The target is a CENP-V/GFA domain-containing protein from Stappiaceae.

Target sequence: MPEFKGGCLCGAIQYEVTGKPVNMWNCHCTDCQKSSGASYATNVFVKVPDLTITKGEPDKFQHQADSGNTMTKEYCSNCGSQLFNGNSGRPAIKVIRAGTIDDPSFVVPRANIYASRALPAAIEGTEIPTFDEMPPDPSVFFSS

Starting binder: YGRLIKILKKFIKKALKKDQKEAYEYSEKIKEYLRKKNKNNKEAIELVDYYVDMFIIYVAAPV

All structures and effects on binding here were computed, not measured.

## Candidate 1

Changing the binder's Gln20 to Leu, Asp53 to Phe and Tyr58 to Ile gave a predicted loss in affinity. Tyr58 had hydrogen-bonded to the target's Pro135–Asp137 backbone, Asp53 had paired with target Lys47, and Gln20 had bonded to target Asn69. Hydrophobic side chains cannot supply those bonds, though no reliable pose emerged to confirm that explanation.

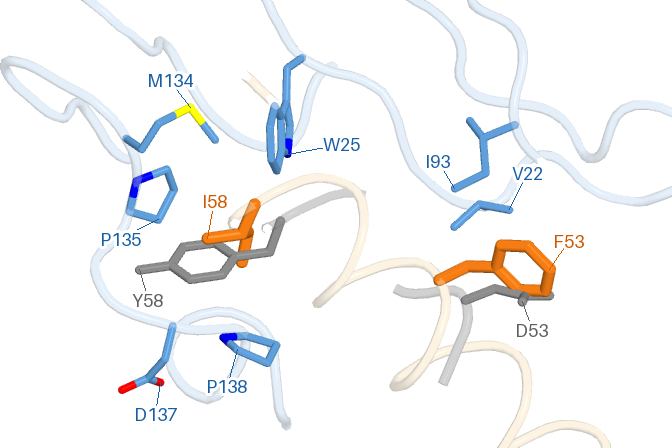
Tyr58 to Ile and Asp53 to Phe near target Ile93 and Pro138, with old side chains gray, new ones orange and target residues blue. In every panel, a dashed line is a polar contact in that particular model; a bond that most other predictions lack is treated as absent in the text.

## Candidate 2

The short version for Ile12 to Val, Met54 to Val and Ile57 to Tyr: likely worse binding. Placement again became uncertain. The valines shortened side chains that had touched target Phe142, while tyrosine may have crowded target Trp25 and Phe45. The starting design remained the baseline.

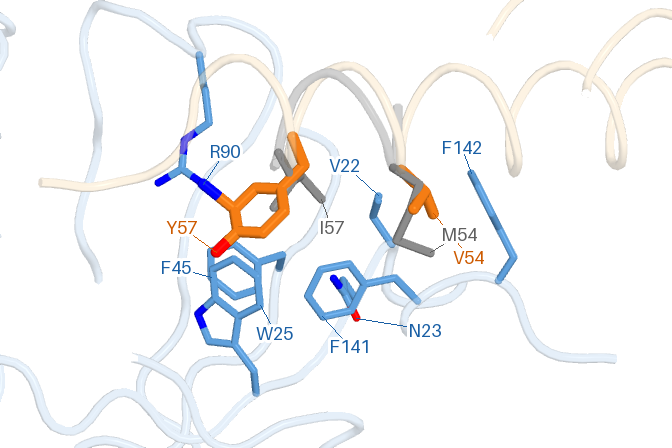
Ile57 to Tyr and Met54 to Val near target Trp25, Phe45 and Phe142.

## Candidate 3

With Tyr50 to Phe, Met54 to Thr and Ala60 to Ser, the predicted verdict was strongly favorable. On the binder's third helix, Thr54 kept contact with target Phe141 and Phe142 and added a hydrogen bond to Asn23, suiting that partly polar patch. Ser60's backbone bonded to target Asn87. Phe50 gave up tyrosine's hydrogen bonds, and binder Asp53 lost its salt bridge, yet together the replacements made a new baseline.

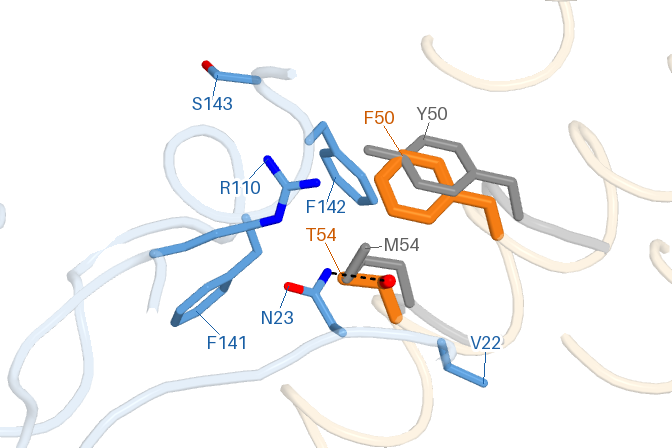
Met54 to Thr and Tyr50 to Phe near target Asn23, Phe141 and Phe142.

## Candidate 4

For Ala61 to Asp, Pro62 to Ala and Val63 to Gln, predicted binding strength grew. In the binder's tail, Asp61 hydrogen-bonded to target Tyr114. Ala62 rested against target Met71, which proline had only grazed, and its backbone bonded to Asn87 and Arg90. Gln63's amide reached target Trp25 and Asn43. This more polar tail probably anchored better, and it was carried forward.

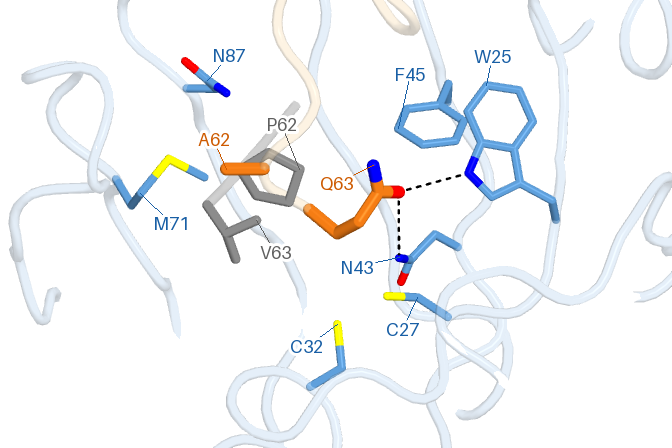
Val63 to Gln and Pro62 to Ala near target Trp25, Asn43 and Met71, with the old binder overlaid on the new pose.

## Candidate 5

Phe50 to Tyr with Ile57 to Ala brought a predicted gain in affinity. The restored hydroxyl bonded to target Phe141's backbone. Ala57 shed several of isoleucine's contacts but still touched target Trp25 and Phe45, perhaps letting the helix settle more comfortably. Either replacement could have been responsible, and both joined the baseline.

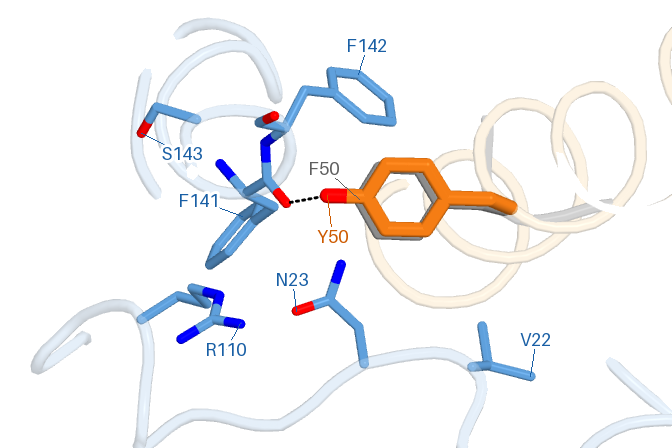
Phe50 to Tyr near target Phe141 and Phe142.

## Candidate 6

Ala57 to Met and Asp61 to Glu likely weakened binding. Methionine reached further, to target Asn23 and Phe141, and glutamate formed a salt bridge with target Arg90. However, binder Thr54 and Tyr58 lost their respective packing against Asn23 and Phe141, so the added bulk may have displaced useful neighbors.

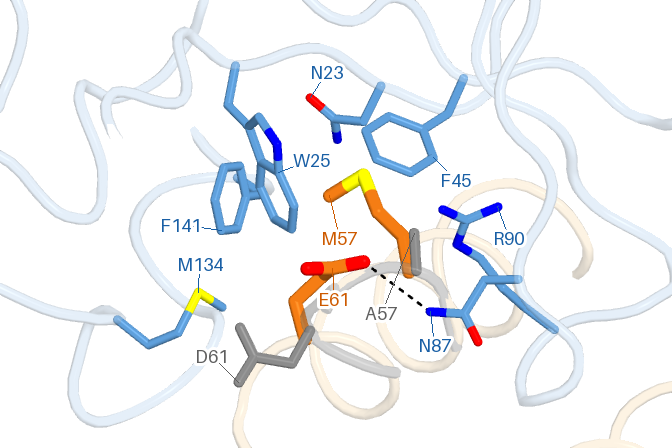
Ala57 to Met and Asp61 to Glu near target Trp25, Arg90 and Phe141.

## Candidate 7

For Ile12 to Phe, Tyr58 to Trp and Asp61 to Lys, the computed verdict was strongly unfavorable. Phe12, on the first helix, lost touch with target Pro138 and Phe142. Trp58 still lay along the target's proline-rich loop but bonded only to Pro135. Lys61 reversed the charge and lost the bond to target Tyr114.

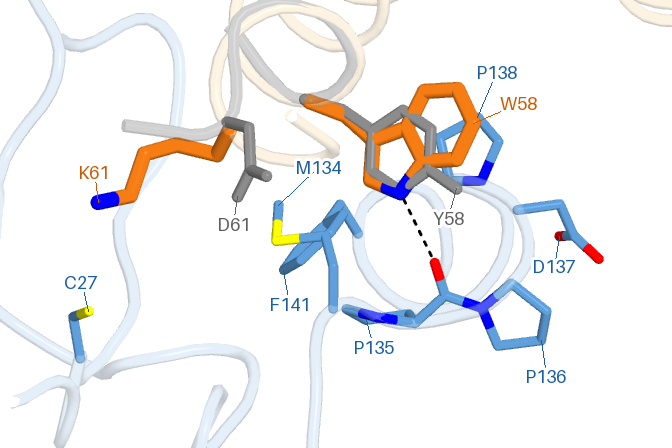
Tyr58 to Trp and Asp61 to Lys near target Met134–Pro138.

## Candidate 8

With Tyr24 to Gly, Asp49 to Glu and Tyr58 to Thr, predicted binding strength fell sharply. No dependable pose was found. Glycine removed the ring that had rested on target Pro91 and may have loosened the second helix, while threonine was probably too short to replace Tyr58 along the target loop.

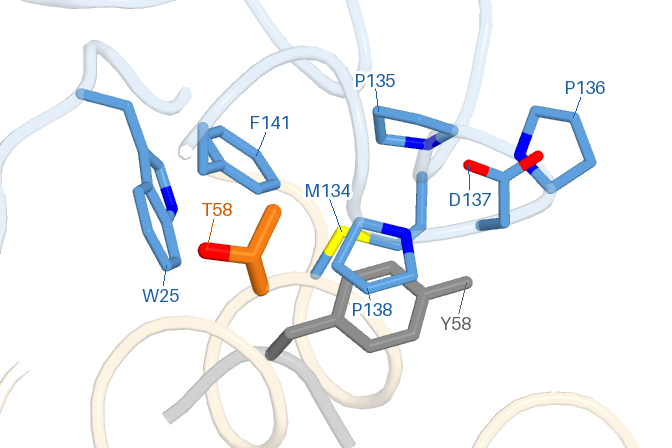
Tyr58 to Thr near target Met134–Pro138, with the candidate overlaid on the earlier pose.

## Candidate 9

Glu46 to Ser, Tyr58 to His and Ser60 to Val produced a large predicted loss in affinity. Position 46 had no stable contact either way. The smaller His58 lost the bonds to target Pro136 and Asp137, and Val60 lacked serine's hydroxyl for target Arg90, bonding only through its backbone.

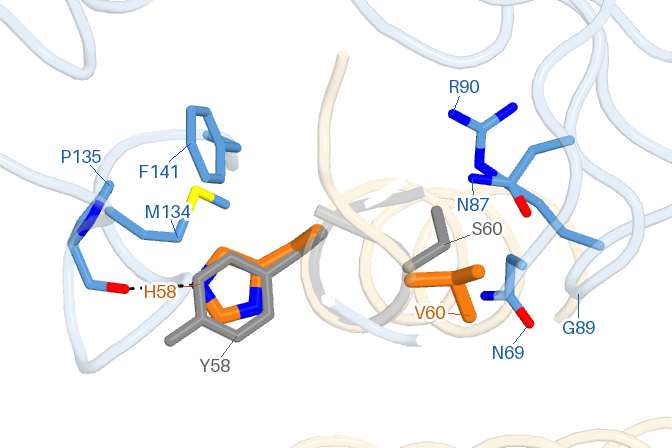
Tyr58 to His and Ser60 to Val near target Arg90 and Pro135.

## Candidate 10

The short version for Asp49 to Gln, Tyr51 to Trp and Gln63 to Tyr: likely much worse binding. Neutral Gln49 lost the salt bridge to target Lys47, while Trp51 kept contact with target Phe142. Tyr63 left target Trp25 and Asn43 for Asp31 and its neighbors, suggesting that the ring did not fit glutamine's site.

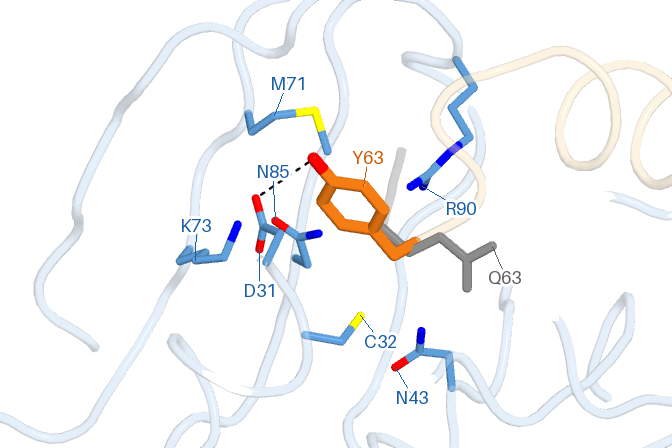
Gln63 to Tyr near target Asp31, Cys32 and Asn43.

## Candidate 11

For Leu16 to Ile and Gln20 to Tyr, the modelled verdict was strongly unfavorable. Despite matching leucine's size, the differently branched Ile16 lost contact with target Asp137 and Pro138. Tyr20 traded a hydrogen bond to target Asn69 for contact with Gly89, and binder Asp61 let go of target Tyr114.

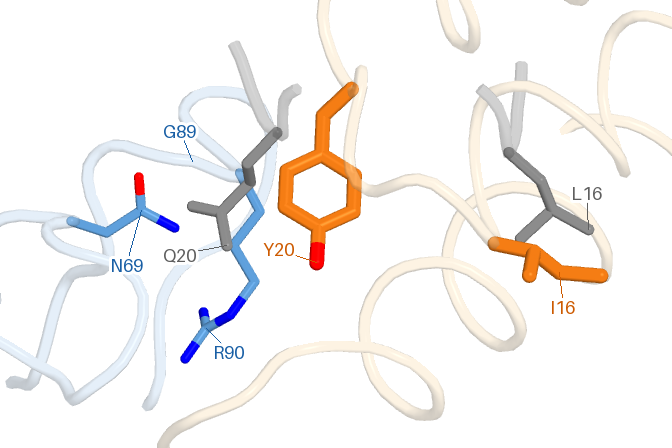
Gln20 to Tyr and Leu16 to Ile with target Asn69, Gly89 and Arg90, the old binder overlaid on the new pose.

## Candidate 12

With Glu46 to Gly, Asp49 to Glu and Tyr50 to Val, expected binding strength shrank. Glu49 preserved the salt bridge to target Lys47, pointing suspicion elsewhere. Val50 lost the bond to target Phe141 and scarcely reached Phe142. Gly46, though outside the interface, may have destabilized its helix.

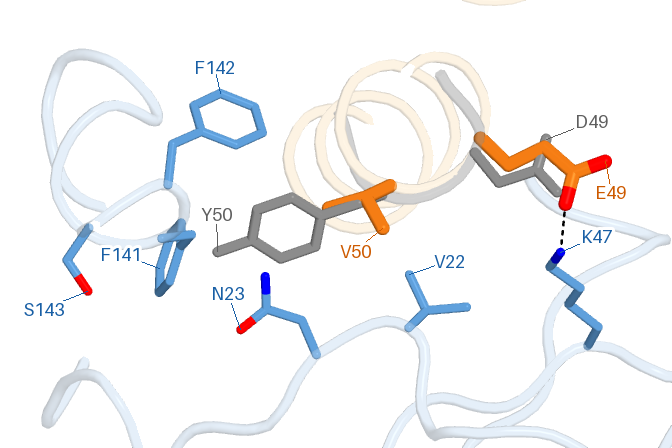
Tyr50 to Val and Asp49 to Glu near target Lys47, Phe141 and Phe142.

## Candidate 13

Tyr24 to Gln with Ala57 to Val gave a predicted drop in affinity. Gln24 exchanged packing on target Pro91 for a bond to Gly89's backbone. Val57 added contact with target Ile93, but binder Thr54 lost packing on target Asn23, as it had with Met57. That again hinted at limited room.

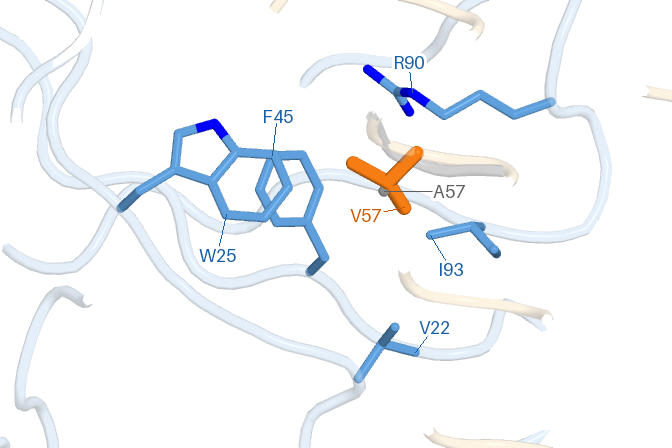
Ala57 to Val near target Trp25, Phe45 and Ile93.

## Candidate 14

Gln20 to Lys, Asp49 to Met and Asp61 to Glu likely made binding much worse. Lys20 lost the bond to target Asn69, and uncharged Met49 could not pair with target Lys47. Glu61 again formed a salt bridge with target Arg90, but dropped the bond to Tyr114.

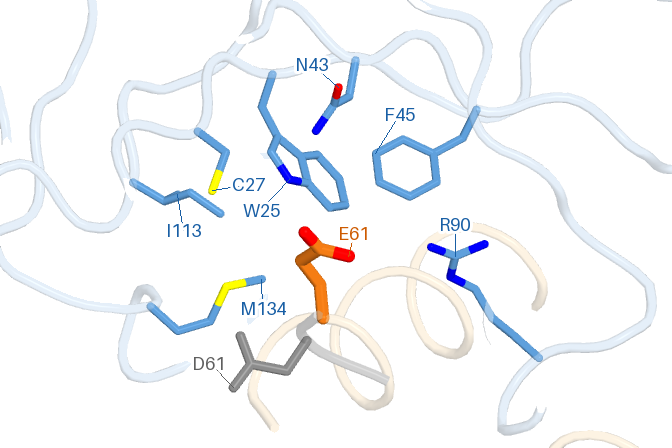
Asp61 to Glu near target Trp25, Arg90 and Met134.

## Candidate 15

For Tyr51 to Phe, Ile56 to His and Tyr58 to Phe, the predicted verdict was strongly unfavorable. Phe51 still touched target Phe142, but the more polar His56 largely withdrew from target Arg90 and Ile93. Phe58 kept its packing yet made no hydrogen bonds to the loop, suggesting that tyrosine's hydroxyl mattered.

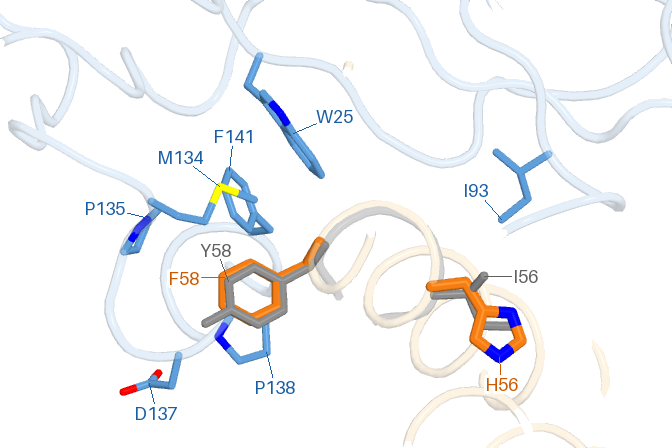
Tyr58 to Phe and Ile56 to His near target Ile93 and Pro135.

## Candidate 16

With Glu46 to Arg, Asp49 to Glu and Tyr51 to Glu, computed binding strength fell steeply. Arg46 found no steady partner, and this time Glu49 hardly reached target Lys47. Glu51 gained bonds to target Ser143, but binder Ile12 and Leu16 came off target Pro138, possibly because the aromatic ring had supported that hydrophobic patch.

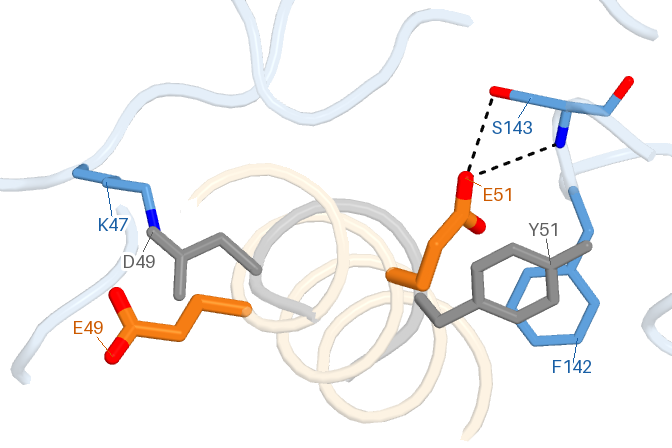
Tyr51 to Glu and Asp49 to Glu near target Lys47, Phe142 and Ser143.

## Candidate 17

Tyr50 to Gln, Tyr51 to Ser and Ala62 to His caused a large predicted loss in affinity. Removing both rings left target Phe142 with less hydrophobic cover, and Gln50 bonded to target Val22 instead of Phe141. The bulkier His62 abandoned alanine's backbone bonds to target Asn87 and Arg90, moving to Tyr114 and Met134.

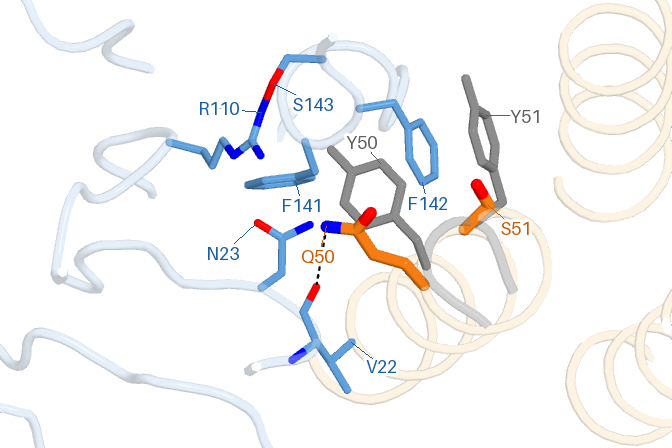
Tyr50 to Gln and Tyr51 to Ser near target Val22, Phe141 and Phe142.

## Candidate 18

The short version for Tyr58 to Trp, Asp61 to Leu and Ala62 to Val: likely far worse binding. Trp58 again bonded only to target Pro135. Leu61 and Val62 both packed against target Met134, but the bonds to Tyr114, Asn87 and Arg90 vanished. Binder Gln63 also left target Trp25, so hydrophobic contact apparently did not compensate.

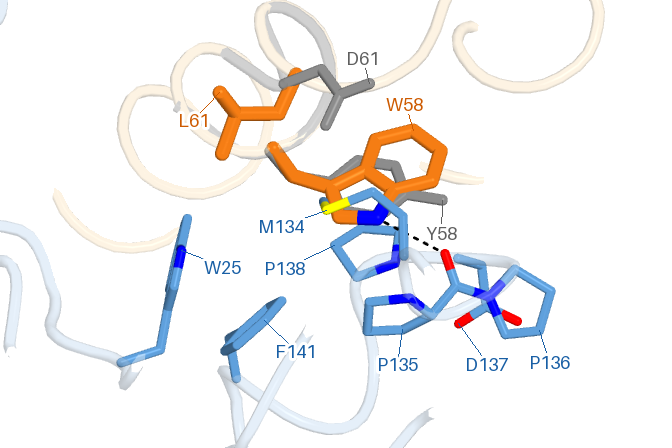
Tyr58 to Trp and Asp61 to Leu near target Trp25 and Met134–Pro138.

## What the predictions favor

Candidate 5 was the best overall, with a confidently modelled interface and far better predicted binding than the start. It carried Met54 to Thr, Ile57 to Ala, Ala60 to Ser, Ala61 to Asp, Pro62 to Ala and Val63 to Gln.

Final sequence: YGRLIKILKKFIKKALKKDQKEAYEYSEKIKEYLRKKNKNNKEAIELVDYYVDTFIAYVSDAQ

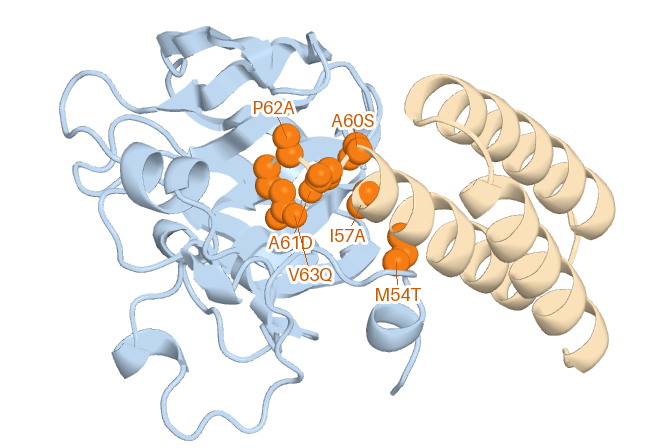
The final complex, with the target pale blue, the binder pale orange and side chains that differ from the start as orange spheres.

Because replacements always came in groups, preferences at single positions are inferences. The predictions favor Tyr58 to pack and hydrogen-bond along the target's Met134–Pro138 loop, with binder Ile12, Leu16, Tyr50 and Tyr51 covering the target's Pro138–Phe142 patch. The third helix suits small residues at 54, 57 and 60: threonine for target Asn23, alanine for Trp25 and Phe45, and serine for Arg90. Around them, the binder's acidic Asp49 meets target Lys47, hydrophobic Ile56 meets Ile93, polar Gln20 meets Asn69 and aromatic Tyr24 meets Pro91.

In the tail, the predictions favor a short acid at 61 for target Tyr114, alanine at 62 with its backbone near target Asn87 and Arg90, and glutamine at 63 for target Trp25 and Asn43. They argue against replacing Tyr58, removing the rings at 50 and 51, neutralizing Asp49, enlarging Ala57, or filling the tail with bulky hydrophobic side chains.